Side-chain changes in an antibody against a Thiodiazotropha carrier domain-containing protein

The target is the carrier domain-containing protein from Thiodiazotropha: MKGSTDTQFKLELKKMIVDECRLDDFDPQDIKDDEYLAGPEARFGLDSIDMLQVIVTIKNRYGVHIQNDAESREILATINNLADHLRPE

The starting antibody Fv, numbered sequentially along each chain, is: VH: DVQLVESGGGLVQPGGSRKLSCAASGFTFSSYRMHWVRQAPEKGLEWVAYISAKGGRTYYADTVKGRFTISRDNPKNTLFLQMTSLRSEDTAMYYCARALEIDWIGPRFMDVWGAGTTVTVSS VL: DIQLTQSPASLAVSLGQRVTISCRASESLYALGNNYLQWYQQKPGQPPKLLIYAASNLESGVPARFSGSGSGTDFSLNIHPVEEDDIAMYFCQQQYTYPLTFGGGTKLEIK

Every structure and every effect on binding here comes from computational prediction, not measurement.

Trial 1 changes R to N at heavy position 108, in CDR-H3, where the arginine forms a salt bridge with target D47 and rests against I49. After this change, the predicted affinity is higher, and the variant becomes the template, the design on which later changes are made. N108 keeps I49 and hydrogen bonds to target S48, while heavy E101 gains a bond to the S48 backbone. A short polar side chain probably suits this spot well enough to outweigh the lost charge pair.

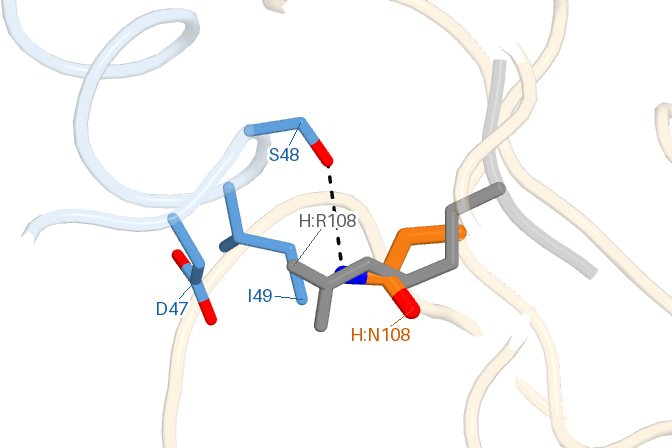
R to N at heavy position 108, old side chain gray and new orange, with target D47, S48 and I49 in blue. In every panel, a dashed line is a polar contact in that particular model; some don't hold up in repeat predictions, and the text doesn't count them.

Trial 2 changes G to R at heavy position 55, E to D at heavy 101, L to I at light 32 and Y to R at light 98. G55 has no lasting contact, E101 bonds to target S48, L32 touches L52 and I55, and Y98 meets R22, D47 and I49. Against the template, the predicted advantage goes to the variant, which replaces it. The antibody settles differently: R55 pairs with target D25 and lies against F26 and F44, R98 pairs with D50, D101 keeps S48, and I32 touches I55 and I66. Arginines meeting acidic residues plausibly help, though no change is isolated.

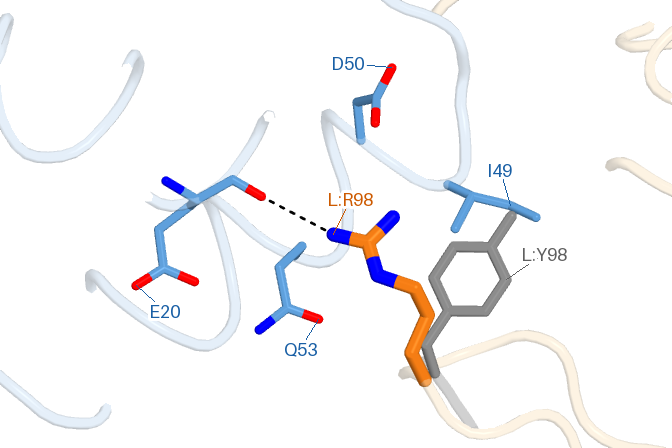
Y to R at light position 98, with the old binder overlaid on the new pose, near target E20, I49, D50 and Q53.

Trial 3 changes W to I at heavy position 104, Y to R at light 30 and R to H at light 98. W104 lies against target A38, M51, R73 and L76, Y30 has no lasting contact, and R98 pairs with D50. Predicted binding deteriorates, so the template stays. I104 touches only target D47, R30 finds no partner, and H98 just grazes I49 and Q53. Losing the broad ring, the salt bridge or both could explain the decline.

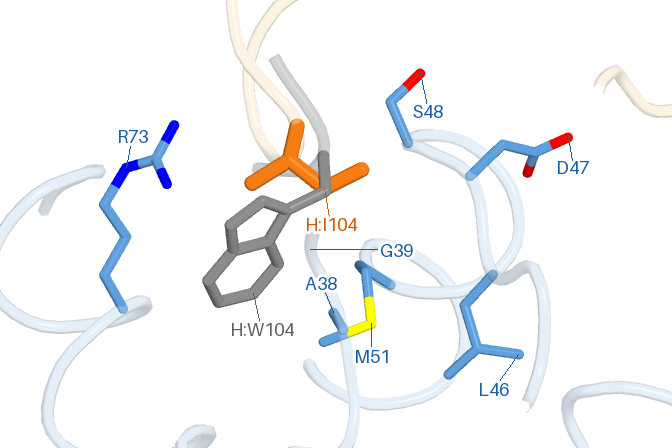
W to I at heavy position 104, with target A38, D47, M51 and R73.

Trial 4 makes three heavy changes: R to W at position 57, D to Q at 103 and G to Y at 106. R57 pairs with target D50 and bonds to the C21 and G45 backbones, D103 pairs with R73, and G106 grazes S48. When binding is modelled, the result is near parity with the template, which is kept. In an altered pose, W57 lies against target F44 and G45, Q103 touches D69, and the Y106 backbone bonds to D69. These contacts may offset the lost salt bridges.

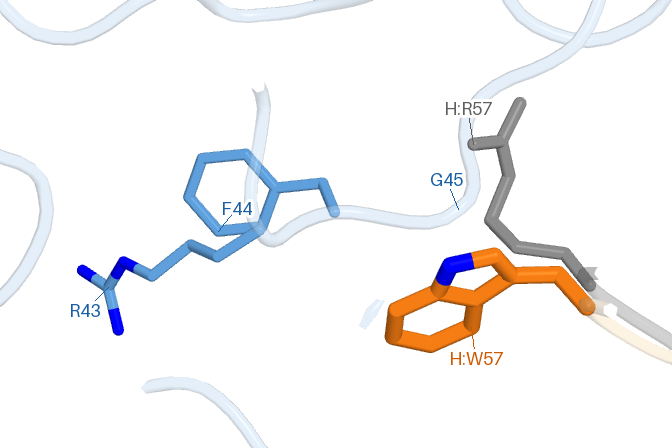
R to W at heavy position 57, with the old binder overlaid on the new pose, near target R43, F44 and G45.

Trial 5 changes R to K at heavy position 57, D to S at heavy 103 and Y to V at light 96. The old residues meet target D50, R73 and V56, respectively. Were the binder to take these on, little change in binding would be expected, so the template stands. K57 pairs with target D25, S103 skims S48, and V96 touches L52, while light T97 takes over V56. The salt bridge from heavy 103 again appears dispensable.

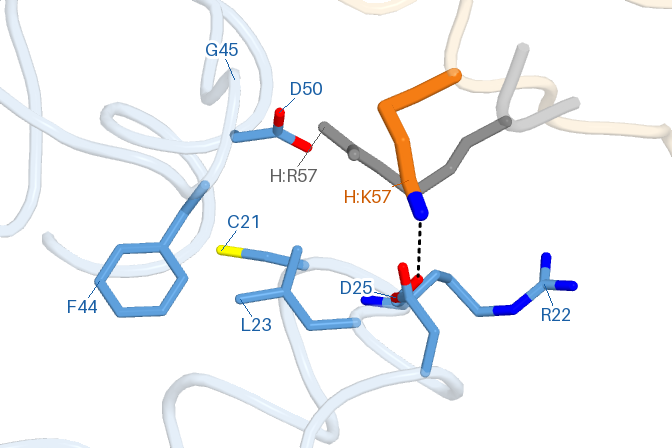
R to K at heavy position 57, with target C21, D25, G45 and D50.

Trial 6 changes R to V at heavy position 55, Y to H at heavy 59 and Y to V at light 30. R55 engages target D25, F26 and F44, Y59 rests on R22, and Y30 has no regular partner. After these changes, the predicted affinity is about the same, and the template remains. V55 touches target G45, H59 keeps R22, and V30 stays free. The contacts do not explain why losing the arginine costs so little.

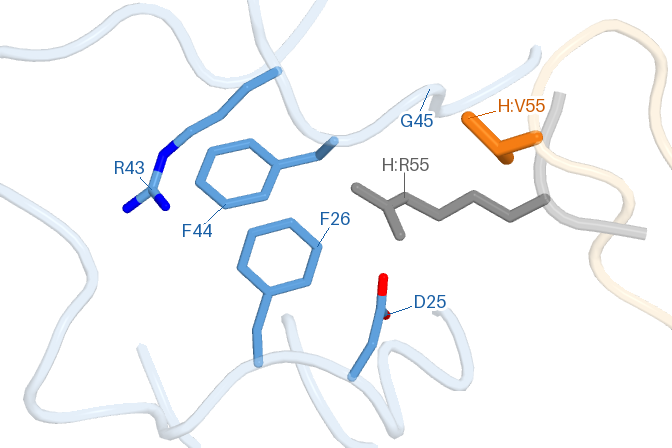
R to V at heavy position 55, with target D25, F26, F44 and G45.

Trial 7 changes D to S at heavy position 103 and, in the light chain, I to G at 32, Y to S at 36 and R to L at 98. D103 pairs with target R73, I32 touches I55 and I66, Y36 covers L52, and R98 pairs with D50. The comparison gives the template a large predicted advantage, and it stays. G32 offers only a backbone bond to target D69, S36 loses contact, and L98 touches I49, L52 and Q53 but cannot pair with D50. Since S103 was tolerated earlier, the lost light-chain packing and charge are the likelier causes.

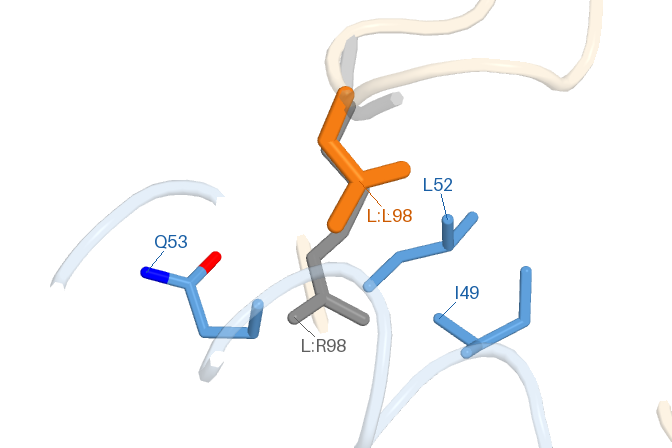
R to L at light position 98, with the old binder overlaid on the new pose, near target I49, L52 and Q53.

Trial 8 changes T to N at heavy position 58, Y to I at heavy 59 and I to F at light 32. T58 makes a backbone hydrogen bond with target R22, Y59 rests on R22, and I32 touches I55 and I66. Predicted binding holds roughly steady, leaving the template in place. N58 loses its contact, I59 keeps target R22, and F32 keeps I55. Other hydrophobic side chains can apparently do much the same work at the latter two sites.

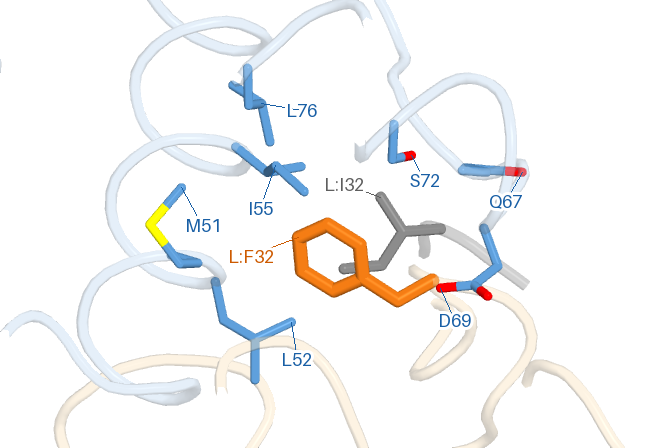
I to F at light position 32, with target L52, I55 and Q67.

Trial 9 changes Y to R at light position 96, in CDR-L3, where the tyrosine lies against target V56. Modelling shows a loss of binding relative to the template, which is retained. R96 still reaches V56, but light Q95 loses target I49 and light R98 loses Q53. With valine tolerated here in trial 5, the likely problem is an unpaired charge on a hydrophobic patch.

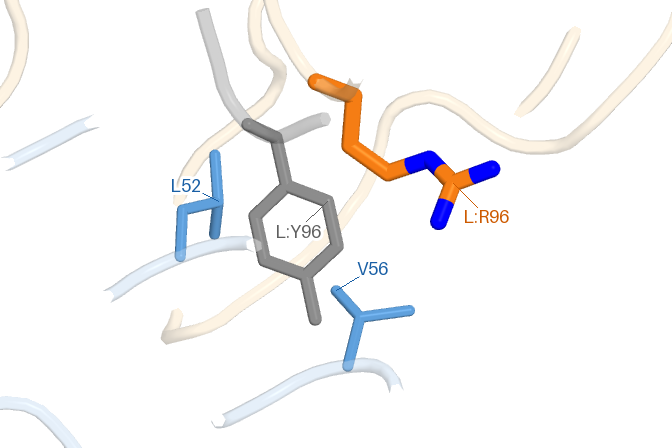
Y to R at light position 96, with target L52 and V56.

Trial 10 changes Y to T at heavy position 59, D to K at heavy 103 and Y to I at light 30. Y59 touches target R22, D103 pairs with R73, and Y30 has no stable contact. Adopting these would bring a large predicted loss of binding, so the template is kept. T59 retains target R22, K103 only brushes S48, and I30 brushes K59. Lysine may be repelled by target R73, although the other changes could share the blame.

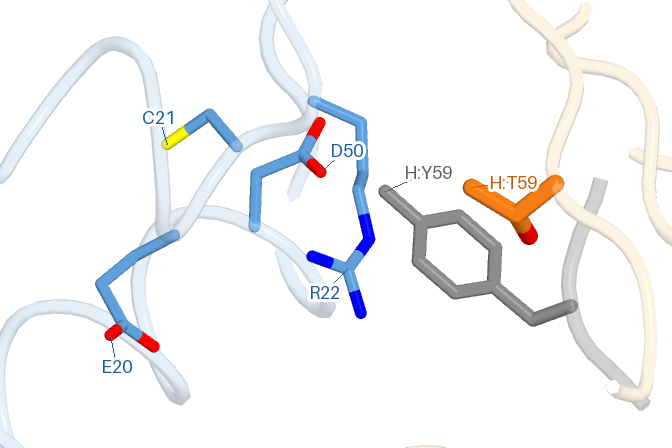
Y to T at heavy position 59, with target E20, C21, R22 and D50.

Trial 11 changes R to Q at heavy position 57, Y to P at heavy 59 and G to H at light 33. R57 engages target C21, G45 and D50, Y59 touches R22, and G33 bonds backbone to backbone with Q67. After these changes, the predicted affinity is lower, and the template stays. Q57 bonds to the target R22 backbone, P59 hardly reaches R22, and H33 meets Q67 and N68. Heavy R55 trades target D25 for D50. Adding proline or removing glycine may strain the loops.

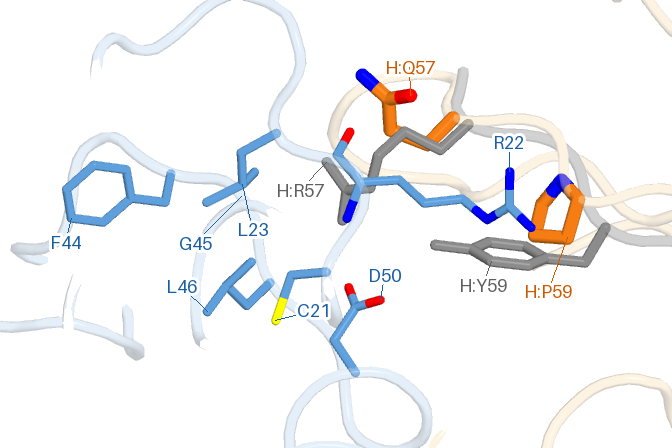
R to Q at heavy position 57 and Y to P at heavy 59, with target C21, R22, G45 and D50.

Trial 12 changes S to T at heavy position 52, A to V at light 31 and N to K at light 34. S52 grazes target D47, A31 grazes L52, and N34 has no lasting contact. The predicted advantage lies with the variant, which becomes the template. T52 still grazes target D47, V31 brushes L52, I55 and V56, and K34 approaches D69. Heavy Y50 also gains a hydrogen bond to D47. Extra hydrophobic bulk and a complementary charge may help, but the changed residues touch too lightly to settle it.

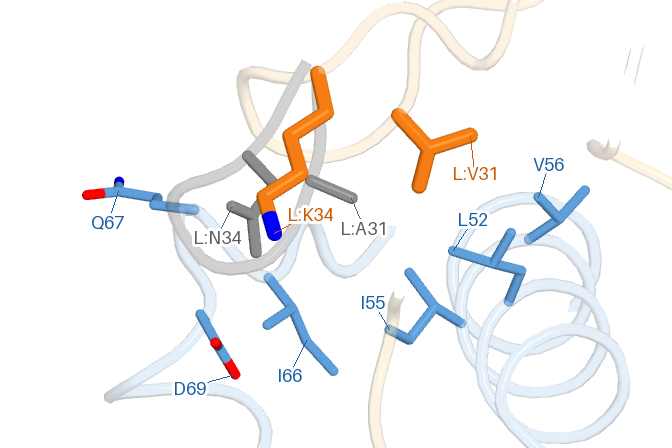
A to V at light position 31 and N to K at light 34, with target L52, I55, V56 and D69.

Trial 13 changes I to L at heavy position 105, M to I at heavy 110 and L to I at light 100. I105 touches target L52 and D69, M110 has no regular partner, and L100 skims I49. Predicted binding improves, and this variant is the new template. L105 lies against target D69 and R73, I110 stays out of contact, and I100 sits more firmly on I49. Heavy D103 regains its pairing with R73. All three changes conserve hydrophobic character, so better shape fit is a reasonable inference.

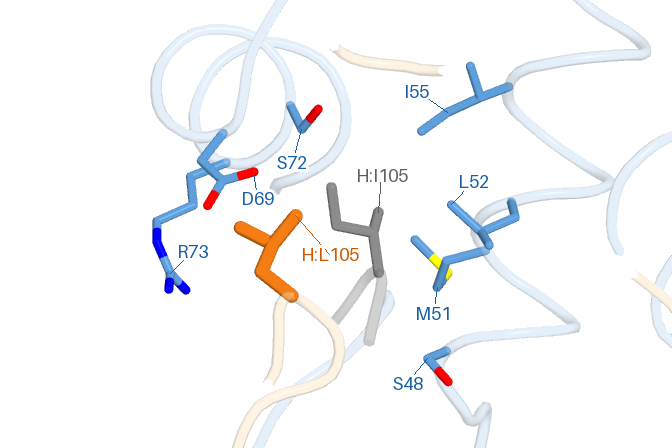
I to L at heavy position 105, with target L52, D69 and R73.

Trial 14 changes R to V at heavy position 55, D to N at heavy 103 and I to V at light 32. R55 engages target D25, F26 and R43 through G45, D103 pairs with R73, and I32 touches I55, I66 and N68. The modelled result is weaker binding than the template, which remains. V55 keeps only target G45, N103 loses R73, and V32 exchanges I66 for Q67. Valine at heavy 55 and neutral residues at heavy 103 were tolerated before, so the losses may add up or depend on the template.

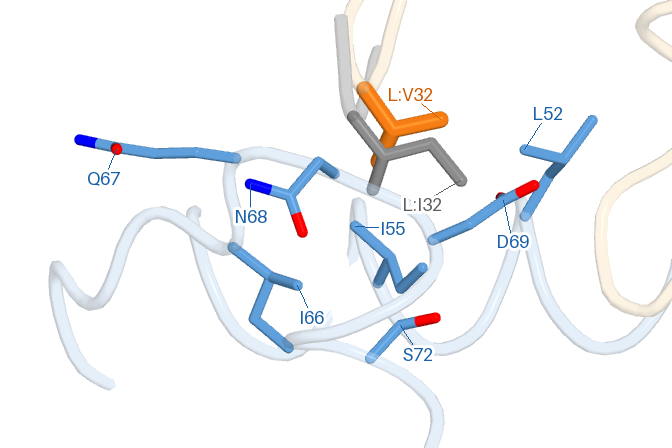
I to V at light position 32, with target I55, I66, Q67 and N68.

Trial 15 changes D to E at heavy position 103, I to L at light 32 and R to Y at light 98. D103 pairs with target R73, I32 touches I55, I66 and N68, and R98 now pairs with both D47 and D50. With these changes, binding would be expected to fall sharply, so the template stands. E103 misses target R73, L32 keeps the same partners, and Y98 touches only I49. Removing the charge from between two aspartates is the leading suspect.

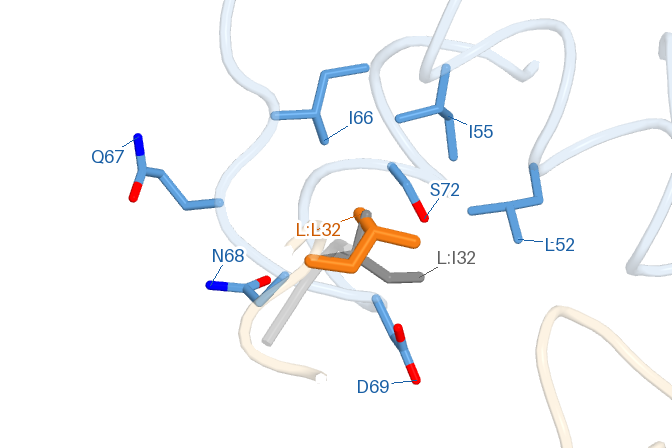
I to L at light position 32, with target I55, I66 and N68.

Trial 16 makes three light changes: I to Y at position 32, Y to M at 96 and R to I at 98. I32 touches target I55, I66 and N68, Y96 meets Q53 and V56, and R98 pairs with D47 and D50. After these changes, the predicted affinity is much lower, and the template is kept. Y32 retains target I55 and I66, M96 keeps its backbone bond to Q53 but loses V56, and I98 touches only I49. The missing arginine is again a plausible cause, though not an isolated one.

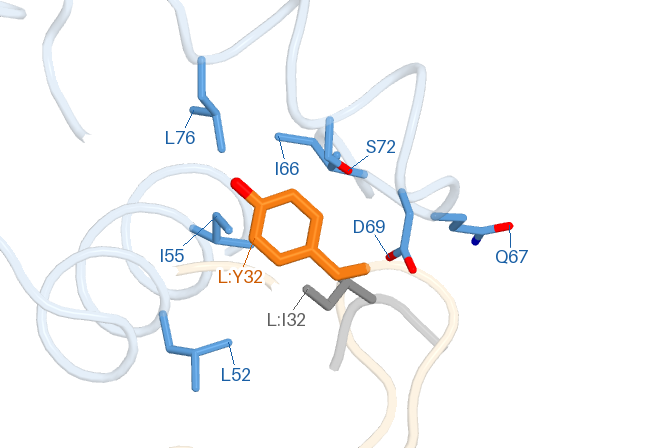
I to Y at light position 32, with target I55, I66 and Q67.

The best design is the trial 13 variant, which carries the changes from trials 1, 2, 12 and 13. It is predicted to bind far better than the start, with a confidently modelled interface.

Its sequence is: VH: DVQLVESGGGLVQPGGSRKLSCAASGFTFSSYRMHWVRQAPEKGLEWVAYITAKRGRTYYADTVKGRFTISRDNPKNTLFLQMTSLRSEDTAMYYCARALDIDWLGPNFIDVWGAGTTVTVSS VL: DIQLTQSPASLAVSLGQRVTISCRASESLYVIGKNYLQWYQQKPGQPPKLLIYAASNLESGVPARFSGSGSGTDFSLNIHPVEEDDIAMYFCQQQYTRPITFGGGTKLEIK

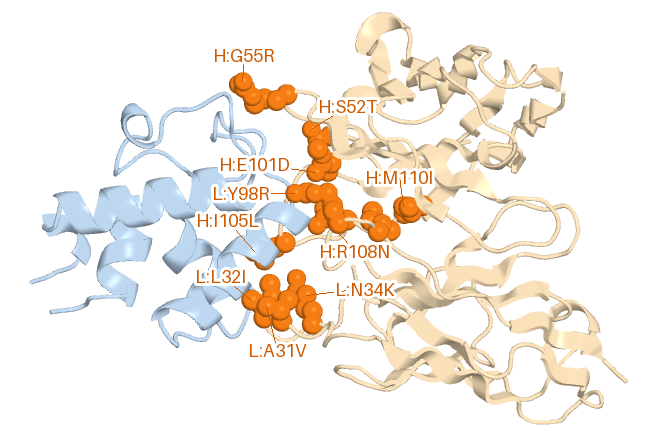
The final complex, target pale blue and binder pale orange, with side chains that differ from the start as orange spheres.

The predictions favor positive charge facing the target's acidic residues. The strongest case is light R98, between target D47 and D50: every variant replacing it does worse, though always with other changes present. Heavy R55 and R57 meet target D25 and light K34 meets D69, but the heavy arginines can sometimes be replaced at little cost. At heavy 108, beside target S48, asparagine is preferred to arginine.

The predictions also favor hydrophobic cover for the target's helices: a broad ring at heavy 104 over M51 and L76, leucine at heavy 105, and light V31, I32, Y36, Y96 and I100 along I49, L52, I55 and V56. Heavy 103, facing target R73, can be aspartate or sometimes neutral. Arginine at light 96 is best avoided and, on less direct evidence, so are lysine at heavy 103, proline at heavy 59, a smaller side chain at heavy 104, and stripping light 32 and 36 of their bulk.